A protein surface rich in carboxylates poses a chemical problem: they are well hydrated, so a binder must repay the water it displaces while also fitting the nonpolar groups nearby. The target here, a bacterial DUF2442 domain-containing protein, offers acidic strands beside helices bearing tryptophan, leucine and arginine. The binder is an antibody Fv, numbered sequentially along each chain. All structures, and all effects inferred by comparing them, are computed rather than measured.

Target sequence: MSSRKSTPRTSSSAGTNTFTAEPRAAGIDFTDDTLILRLADGRRLLVPLDWLPRLKNASASDRSRYELIDGGEEIRWPTLDEDLSVPGLLGLPD

Starting design: VH: QVQLVQSGAEVKKPGASVKVSCRASGYTITDGLLSWVRQAPGQGLEWMGWIDPEEGETDYSQKLQGRVTMTTDTSTNTVYMELRTLQSDDTAVYYCARDRSRGPFYLSSRGFGVWGQGTTVTVSS VL: DVVMTQSPLSLPVTLGQPASISCRSSQSLLGSSGRSSLNWFQQGPGQSPRRLIYKARYKASGVPDRFSGSGSGTDFTLKISRVEAEDVGVYYCMQESGGRTTFGGGTKVEIK

Predicted structure:
């Protein structure tokens, strides 16, 4: 049970981190084997390109041609016909 | 550009089989799943099943289980759909459609963004 | 299998006027991220289907702004804010939950 007196710092209910309930992409970078997702809240997520065959097999030019949809909830590559869910990249399956 | 090009129209008699090809360009078929969808004249779209070309795994609609077989030829970047024991109600346009990306399925948001041009199969006595 | 029900089956429309198509699924399509695995397609006469909307509300690439999708869970709507002549054809909703795919029965849009 949380204290009725406000703990003066932050709250983290039930031991889970819910302040990222609305994760949004701010940008994408690539290395030879990794997609680097920059989140609007300052976090960075490294995703193996082995998980993303359409991006792994794409040219550097096609990889760079992405769009952030709905404020960064989706990442779309029109020339590759590929879309990624930002909540999905963070482990929240649809 | 990602494209799917299908084989030409077929006319078959009841009891025969048909094998339709779907050749992909602009990507490698082992990157994702591929589905087949058919449409009888004046009717709606009916999903037939998908194939994972890398492993050959398939999932067919219950209606067609036992009559349909999907295969691949990675050397020609082509997927095939064979429908056996044809009857007149199998007359339809058969489409291949690019399904979702291979990999953990929860990462990709959608499939069916690219469709073949369709192959008309007519079954008549 | 998930059953997808569209209404109306036929929708005569006047050019420049709005149109609305309904789709209902027999099971919730809602994922844990709060998005629904519901797509909308348009098929013009003699053509392959074209994707319009995915995850209930996102427009596919190249789709005009007059198209929008809404709804969640089991009830979904496709809207055309101002119908143009090129919008004729049959519209289908489609679910892709659980690895299997089911289409709605279609809604034929015609200019009256």
């Amino acid at each position: 049970m949380s204290s009725r007196k406000s703990t003066p710092r932050t709250s983290s209910s039930a031991g889970t981190n819910t302040f990222t309930a609305e994760p949004r992409a701010a940008g994408i970078d690539f290395t030879d084997d990794t997609l680097i997702l920059r989140l609007a809240d300052g976090r960075r997520l490294l995703v193996p390109l082995d998980w993303l065959p359409r991006l792994k097999n794409a040219s550097a030019s096609d990889r760079s041609r992405y769009e952030l949809i709905d404020g960064g909830e989706e990442i779309r590559w029109p020339t590759l016909d590929e879309d990624l869910s930002v909540p999905g990249l963070l482990g929240l399956p649809d | 550009q990602v494209q799917l090009v299908q084989s030409g129209a077929e006319v078959k008699k009841p009891g025969a089989s048909v094998k339709v090809s779907c050749r992909a360009s602009g990507y490698t078929i082992t990157d994702g799943l591929l589905s087949w969808v058919r449409q009888a004249p004046g009717q709606g779209l009916e999903w037939m099943g998908w194939i994972d070309p890398e492993e050959g795994e398939t999932d067919y609609s219950q209606k067609l289980q036992g009559r349909v077989t999907m295969t691949t030829d990675t050397s020609t970047n082509t997927v095939y759909m064979e429908l056996r024991t044809l009857q007149s109600d199998d007359t339809a346009v058969y489409y291949c459609a690019r399904d979702r990306s291979r990999g953990p399925f929860y990462l990709s948001s959608r499939g069916f963004g690219v469709w073949g041009q369709g192959t008309t199969v007519t079954v008549s006595s | 299998d998930v059953v997808m029900t569209q209404s109306p089956l036929s929708l005569p429309v006047t050019l420049g006027q709005p149109a609305s198509i309904s789709c209902r699924s027999s099971q919730s399509l809602l994922g844990s991220s709060g998005r629904s695995s519901l797509n909308w397609f348009q098929q013009g006469p003699g053509q392959s289907p074209r994707r319009l909307i995915y995850k209930a509300r996102y427009k596919a690439s190249g789709v005009p702004d007059r198209f929008s999708g809404s709804g969640s869970g089991t009830d979904f709507t496709l809207k055309i804010s101002r119908v143009e002549a090129e919008d004729v054809g049959v519209y289908y909703c489609m679910q892709e939950s659980g690895g299997r795919t089911t289409f709605g029965g279609g809604t034929k849009v015609e200019i009256k």

The starting design, initially the running best, meets the target mainly through heavy-chain CDR-H3, with light-chain CDR-L1 and CDR-L2 alongside.

My guess from the model is that heavy-chain R98Y+R110M weakens binding. Both CDR-H3 arginines form salt bridges with target D81, and R110 also pairs with target D83. The neutral replacements cannot do this, though the variant has no reliable pose in which to check the cause. The starting design stays.

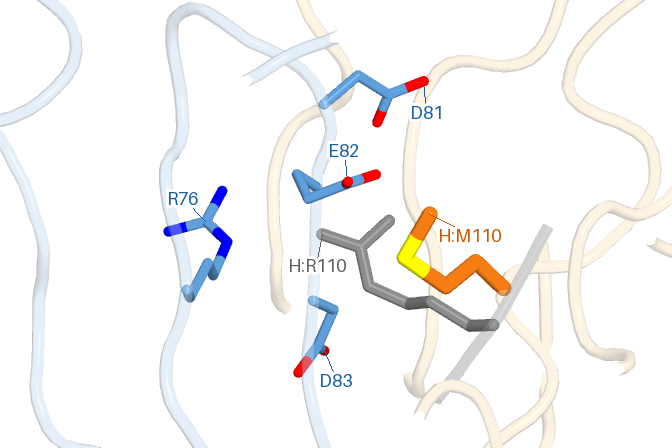
Heavy-chain R110M near target R76, D81, E82 and D83, with the old side chain gray, the new one orange and target residues blue. The close-ups each come from a single predicted structure, whose polar contacts are dashed; some don't hold up in repeat predictions, and the text doesn't count them.

Against the target, heavy-chain F105W+Y106F makes for a better predicted binder. Before, F105 only grazes target D94, while Y106 lies against target G88 and P93. In a shifted pose, W105 covers target W51, G88 and L89, and F106 takes over from its neighbor L107, packing against target W51, L52 and L89 and pairing backbones with S85. A ring without a hydroxyl plausibly suits this nonpolar patch, but the two substitutions cannot be separated. This becomes the running best.

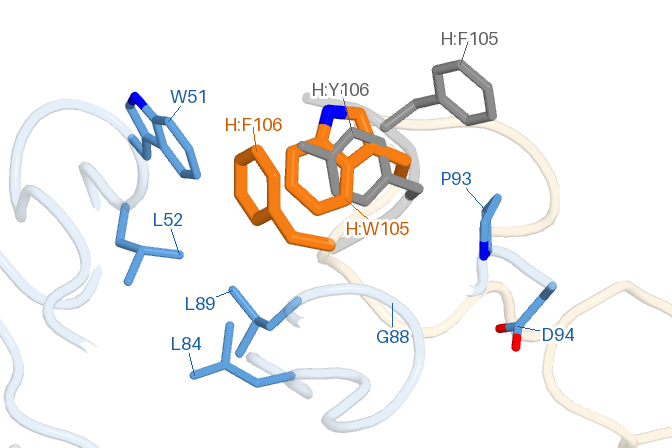
Heavy-chain F105W+Y106F among target W51, L52, G88, L89 and P93.

With heavy-chain S108T + light-chain G31R, the modelled hold on the target is looser. T108 keeps serine's hydrogen bond to target E74 and backbone pairing with D83, but no longer packs on D83. R31, in CDR-L1, rests against target D94, which glycine only brushed. Heavy-chain W105 and F106 lose some nonpolar packing, a possible reason, and the variant is dropped.

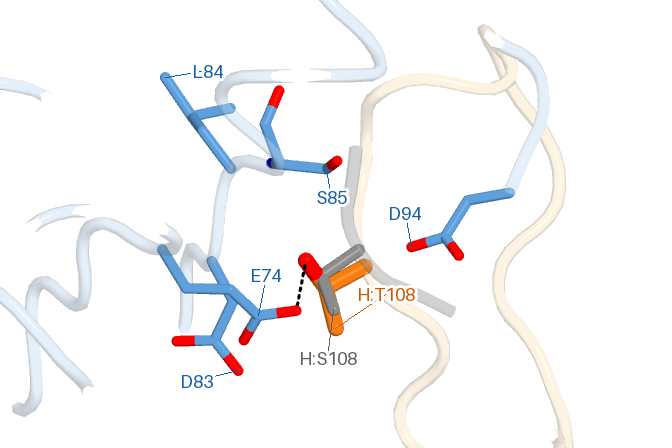
Heavy-chain S108T near target E74, D83 and S85.

Note on light-chain L30Q+Y54Q: predicted binding goes down. Neither residue at CDR-L1 position 30 makes lasting contact. Framework Y54 hydrogen-bonds to target E74 and R76, whereas the shorter glutamine hardly reaches E74. Losing those bonds is the likelier cause, and the running best stands.

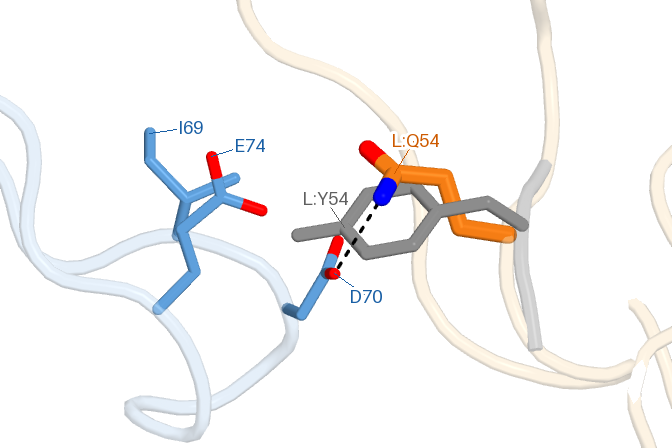
Light-chain Y54Q near target I69, D70 and E74, with the old binder laid onto the new pose.

Predicted binding, given heavy-chain F106L+L107P, drops sharply, and the model finds no dependable pose. Leucine offers less surface than F106 for target W51, L52 and L89. L107 has only glancing contacts, but proline removes an amide hydrogen and constrains the backbone right beside the pairing with target S85. Either could matter, and neither is kept.

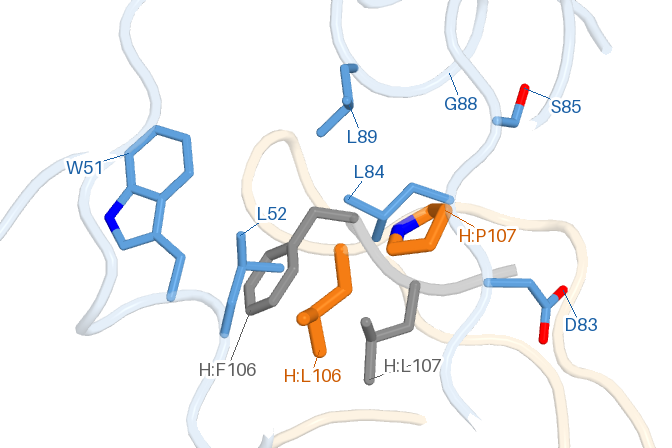
Heavy-chain F106L+L107P near target W51, L52, S85 and L89.

The model's guess is that heavy-chain R98D+F106N greatly weakens binding. Aspartate would put a negative charge where R98 pairs with target D81, and asparagine a polar amide where the ring meets the nonpolar patch. These remain inferences, since the pose is uncertain. The running best is unchanged.

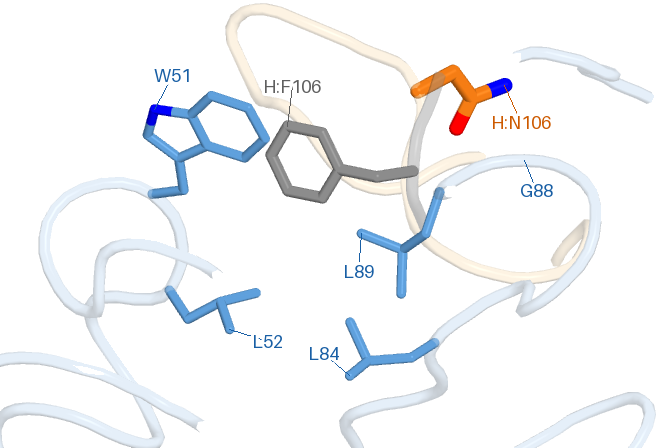
Heavy-chain F106N near target W51, L52 and L89, with the variant laid onto the earlier design's pose.

Against the target, heavy-chain W105N+R110Q makes for a binder predicted to be about as good. N105 gives up tryptophan's packing. Q110 loses the salt bridges to target D81 and D83 but still packs on D83, and removes a positive charge near target R76. The pose shifts, bringing heavy-chain D31 into a hydrogen bond with target N57 and D99 into one with R54. Gains may offset losses, and the substitutions are not carried forward.

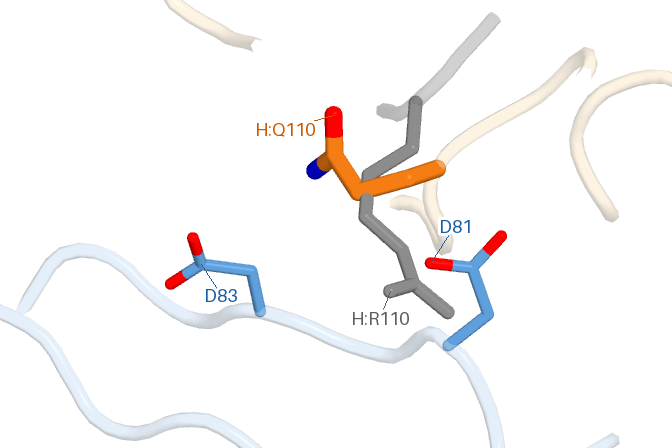
Heavy-chain R110Q near target D81 and D83, with the old binder laid onto the new pose.

With heavy-chain F106G + light-chain S32D, the predicted hold is far looser. Glycine removes the ring from the nonpolar patch altogether. S32, in CDR-L1, lies against target L92 and P93, and aspartate there might be repelled by target D94. No trustworthy pose emerges to distinguish these explanations, and the variant is set aside.

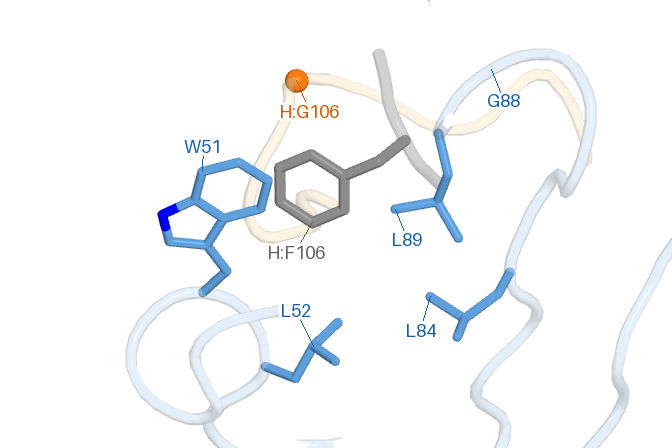
Heavy-chain F106G near target W51, L52 and L89, with the variant laid onto the earlier design's pose.

Note on heavy-chain S108T+R110S: computed binding goes up substantially. T108 preserves the hydrogen bonds to target E74 and D83, while S110 surrenders arginine's salt bridges and scarcely meets target D81. The pose shifts: heavy-chain R98 and R100 also release D81, while D31, D99 and S101 engage target R54. Perhaps a small residue at 110, no longer charged beside target R76, lets the loop settle differently. Each position was also changed in variants that did not improve, so credit belongs to the pair, which enters the running best.

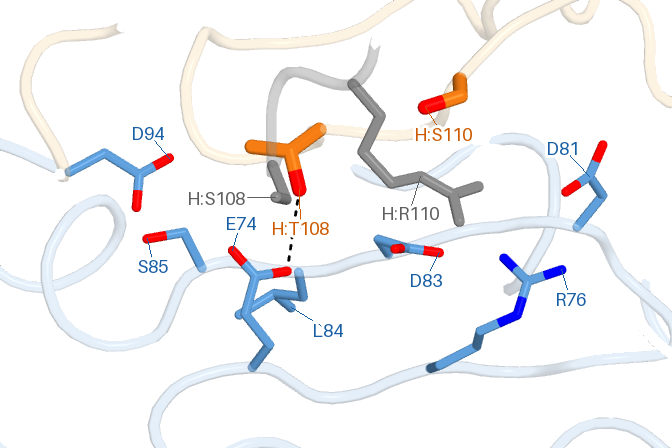
Heavy-chain S108T+R110S near target E74, R76, D81 and D83.

Modelled binding, given heavy-chain L107H+T108E, drops. L107 now packs against target L52, E82 and L84, and histidine holds none of these contacts. Glutamate loses threonine's bonds to target E74 and D83, plausibly because it brings a carboxylate to acidic strands. The pose moves, heavy-chain F106 leaves target W51, and the running best stays.

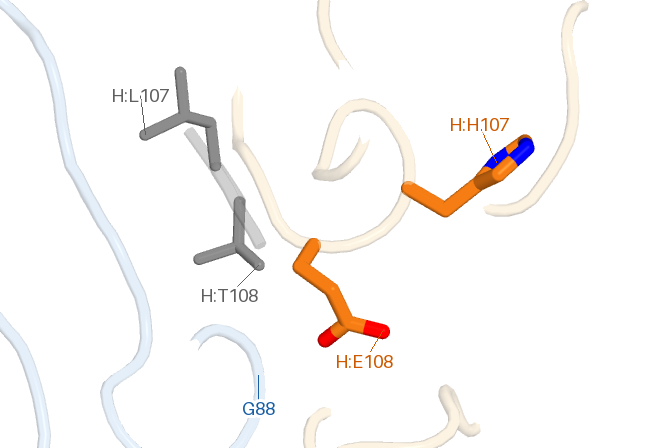
Heavy-chain L107H+T108E near target G88, with the old binder laid onto the new pose.

My prediction is that heavy-chain S109G + light-chain S33L strengthens binding. S109 merely packs against target E82, whereas glycine bonds to it through the backbone, perhaps helped by its flexibility. Light-chain S33 makes polar contacts with target D94; leucine keeps a backbone bond there and adds packing on target G88, whose lack of a side chain leaves room. Light-chain G34 also gains a bond to D94. Both substitutions join the running best.

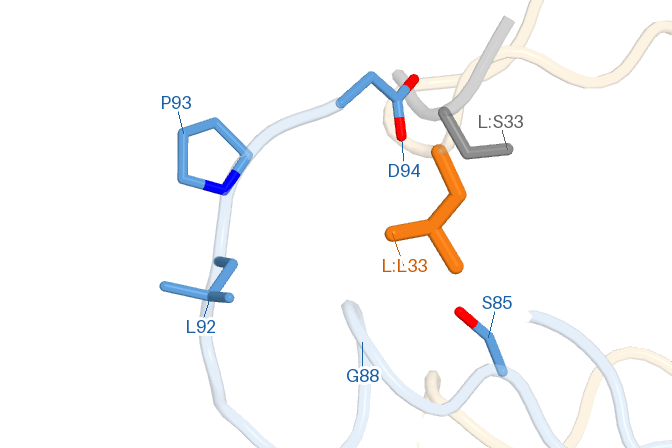
Light-chain S33L near target G88, L92, P93 and D94.

Against the target, heavy-chain R100S + light-chain S32R makes for a worse predicted binder. Heavy-chain position 100 only skims target R54 with either side chain, and light-chain R32, like serine, stays at the fringe of target D94, forming no salt bridge. The contacts do not explain the decline, and the variant is dropped.

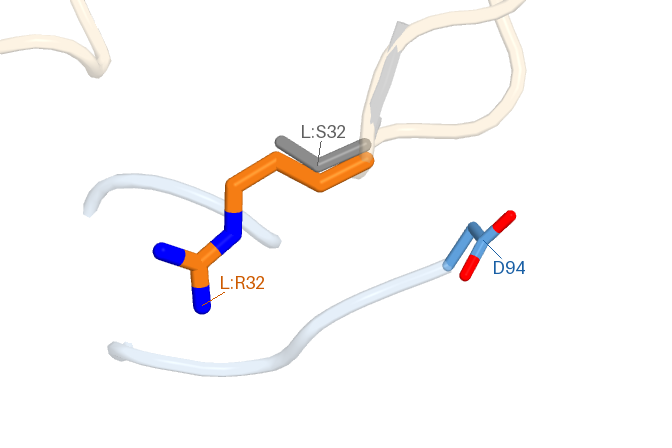
Light-chain S32R near target D94.

With heavy-chain F106R + light-chain R35Y, the computed hold is much looser. In a shifted pose, R106 abandons target W51, G88, L89 and S85 for a salt bridge with D94, and heavy-chain L107 loses its packing too. In CDR-L1, Y35 trades arginine's salt bridges with target D70 and E74 for a hydrogen bond to E73. The new polar contacts apparently cannot repay these losses, so the running best stands.

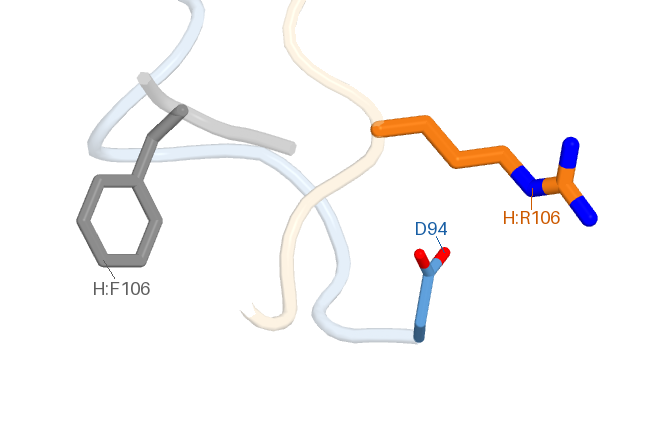
Heavy-chain F106R near target D94, with the old binder laid onto the new pose.

Note on heavy-chain D99A+F106H: predicted binding goes down steeply. The backbone bond from position 99 to target R54 disappears as the pose shifts. H106 hydrogen-bonds to target E82 and rests on L84, leaving phenylalanine's patch and its pairing with S85. This suggests that a flat ring is not enough if it is polar. Neither substitution is retained.

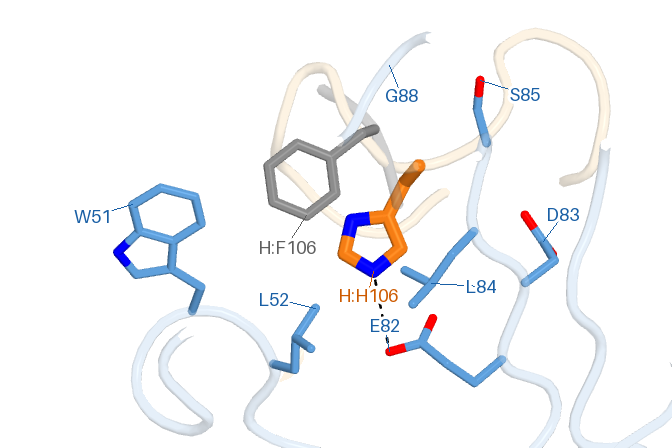
Heavy-chain F106H near target W51, L52, E82, L84 and S85.

Expected binding, given heavy-chain L34I + light-chain S32R, drops sharply. Heavy-chain position 34, in CDR-H1, has no persistent target contact before or after, and light-chain R32 loses even serine's faint touch on target D94. The contacts leave so large an effect unexplained, and the running best is unchanged.

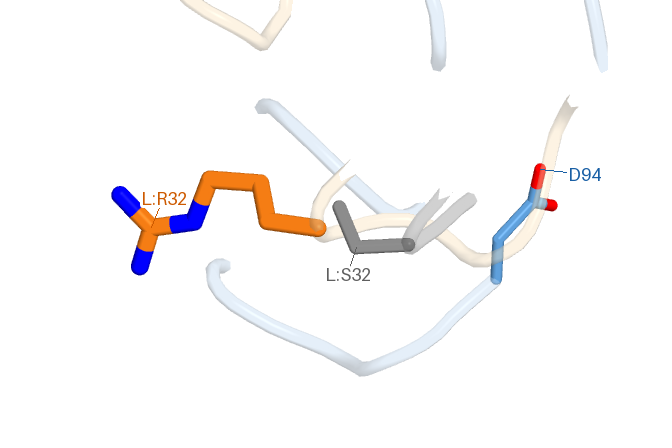
Light-chain S32R beside target D94.

The model suggests that heavy-chain D31G+L107T weakens binding considerably. Glycine removes the hydrogen bond from CDR-H1 to target N57. Threonine still packs against target E82 and L84 but no longer against L52, and heavy-chain T108 and G109 lose their bonds to target E74 and E82. A shorter side chain at 107 may support the loop less well, though D31G could contribute. The variant is not kept.

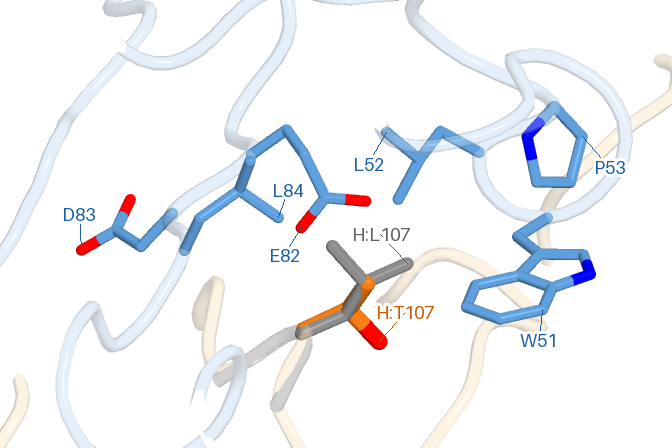
Heavy-chain L107T near target L52, E82 and L84.

The best design overall carries heavy-chain F105W+Y106F+S108T+S109G+R110S and light-chain S33L. It is predicted to bind far better than the starting design, with a confidently modelled interface.

Final design: VH: QVQLVQSGAEVKKPGASVKVSCRASGYTITDGLLSWVRQAPGQGLEWMGWIDPEEGETDYSQKLQGRVTMTTDTSTNTVYMELRTLQSDDTAVYYCARDRSRGPWFLTGSGFGVWGQGTTVTVSS VL: DVVMTQSPLSLPVTLGQPASISCRSSQSLLGSLGRSSLNWFQQGPGQSPRRLIYKARYKASGVPDRFSGSGSGTDFTLKISRVEAEDVGVYYCMQESGGRTTFGGGTKVEIK

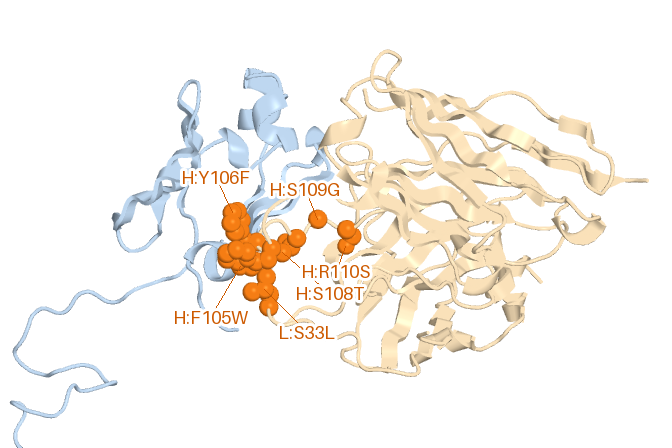
The whole final complex, with the target pale blue, the binder pale orange and side chains that differ from the start as orange spheres.

For this target, the predictions favor a nonpolar core in heavy-chain CDR-H3: phenylalanine at 106 against target W51, G88 and L89, and leucine at 107 against target L52 and L84. Around it they favor backbone bonds to target E82, D83 and S85, with a small hydroxyl side chain at heavy-chain 108 for target E74, glycine at 109 and serine at 110. Heavy-chain D31, R98 and D99 meet the target's R54 and N57 helix. The light chain supplies leucine at 33 over target G88, tyrosine at 54 for target R76 and D83, and basic R35, R51, K55 and R57 for the carboxylates.

The predictions disfavor smaller, polar or charged replacements for heavy-chain F106, loss of L107 or R98, an acid at heavy-chain 108, and charge at light-chain 32, though each was tried only alongside another substitution. Salt bridges alone are a poor guide, since the largest predicted gain comes while giving some up.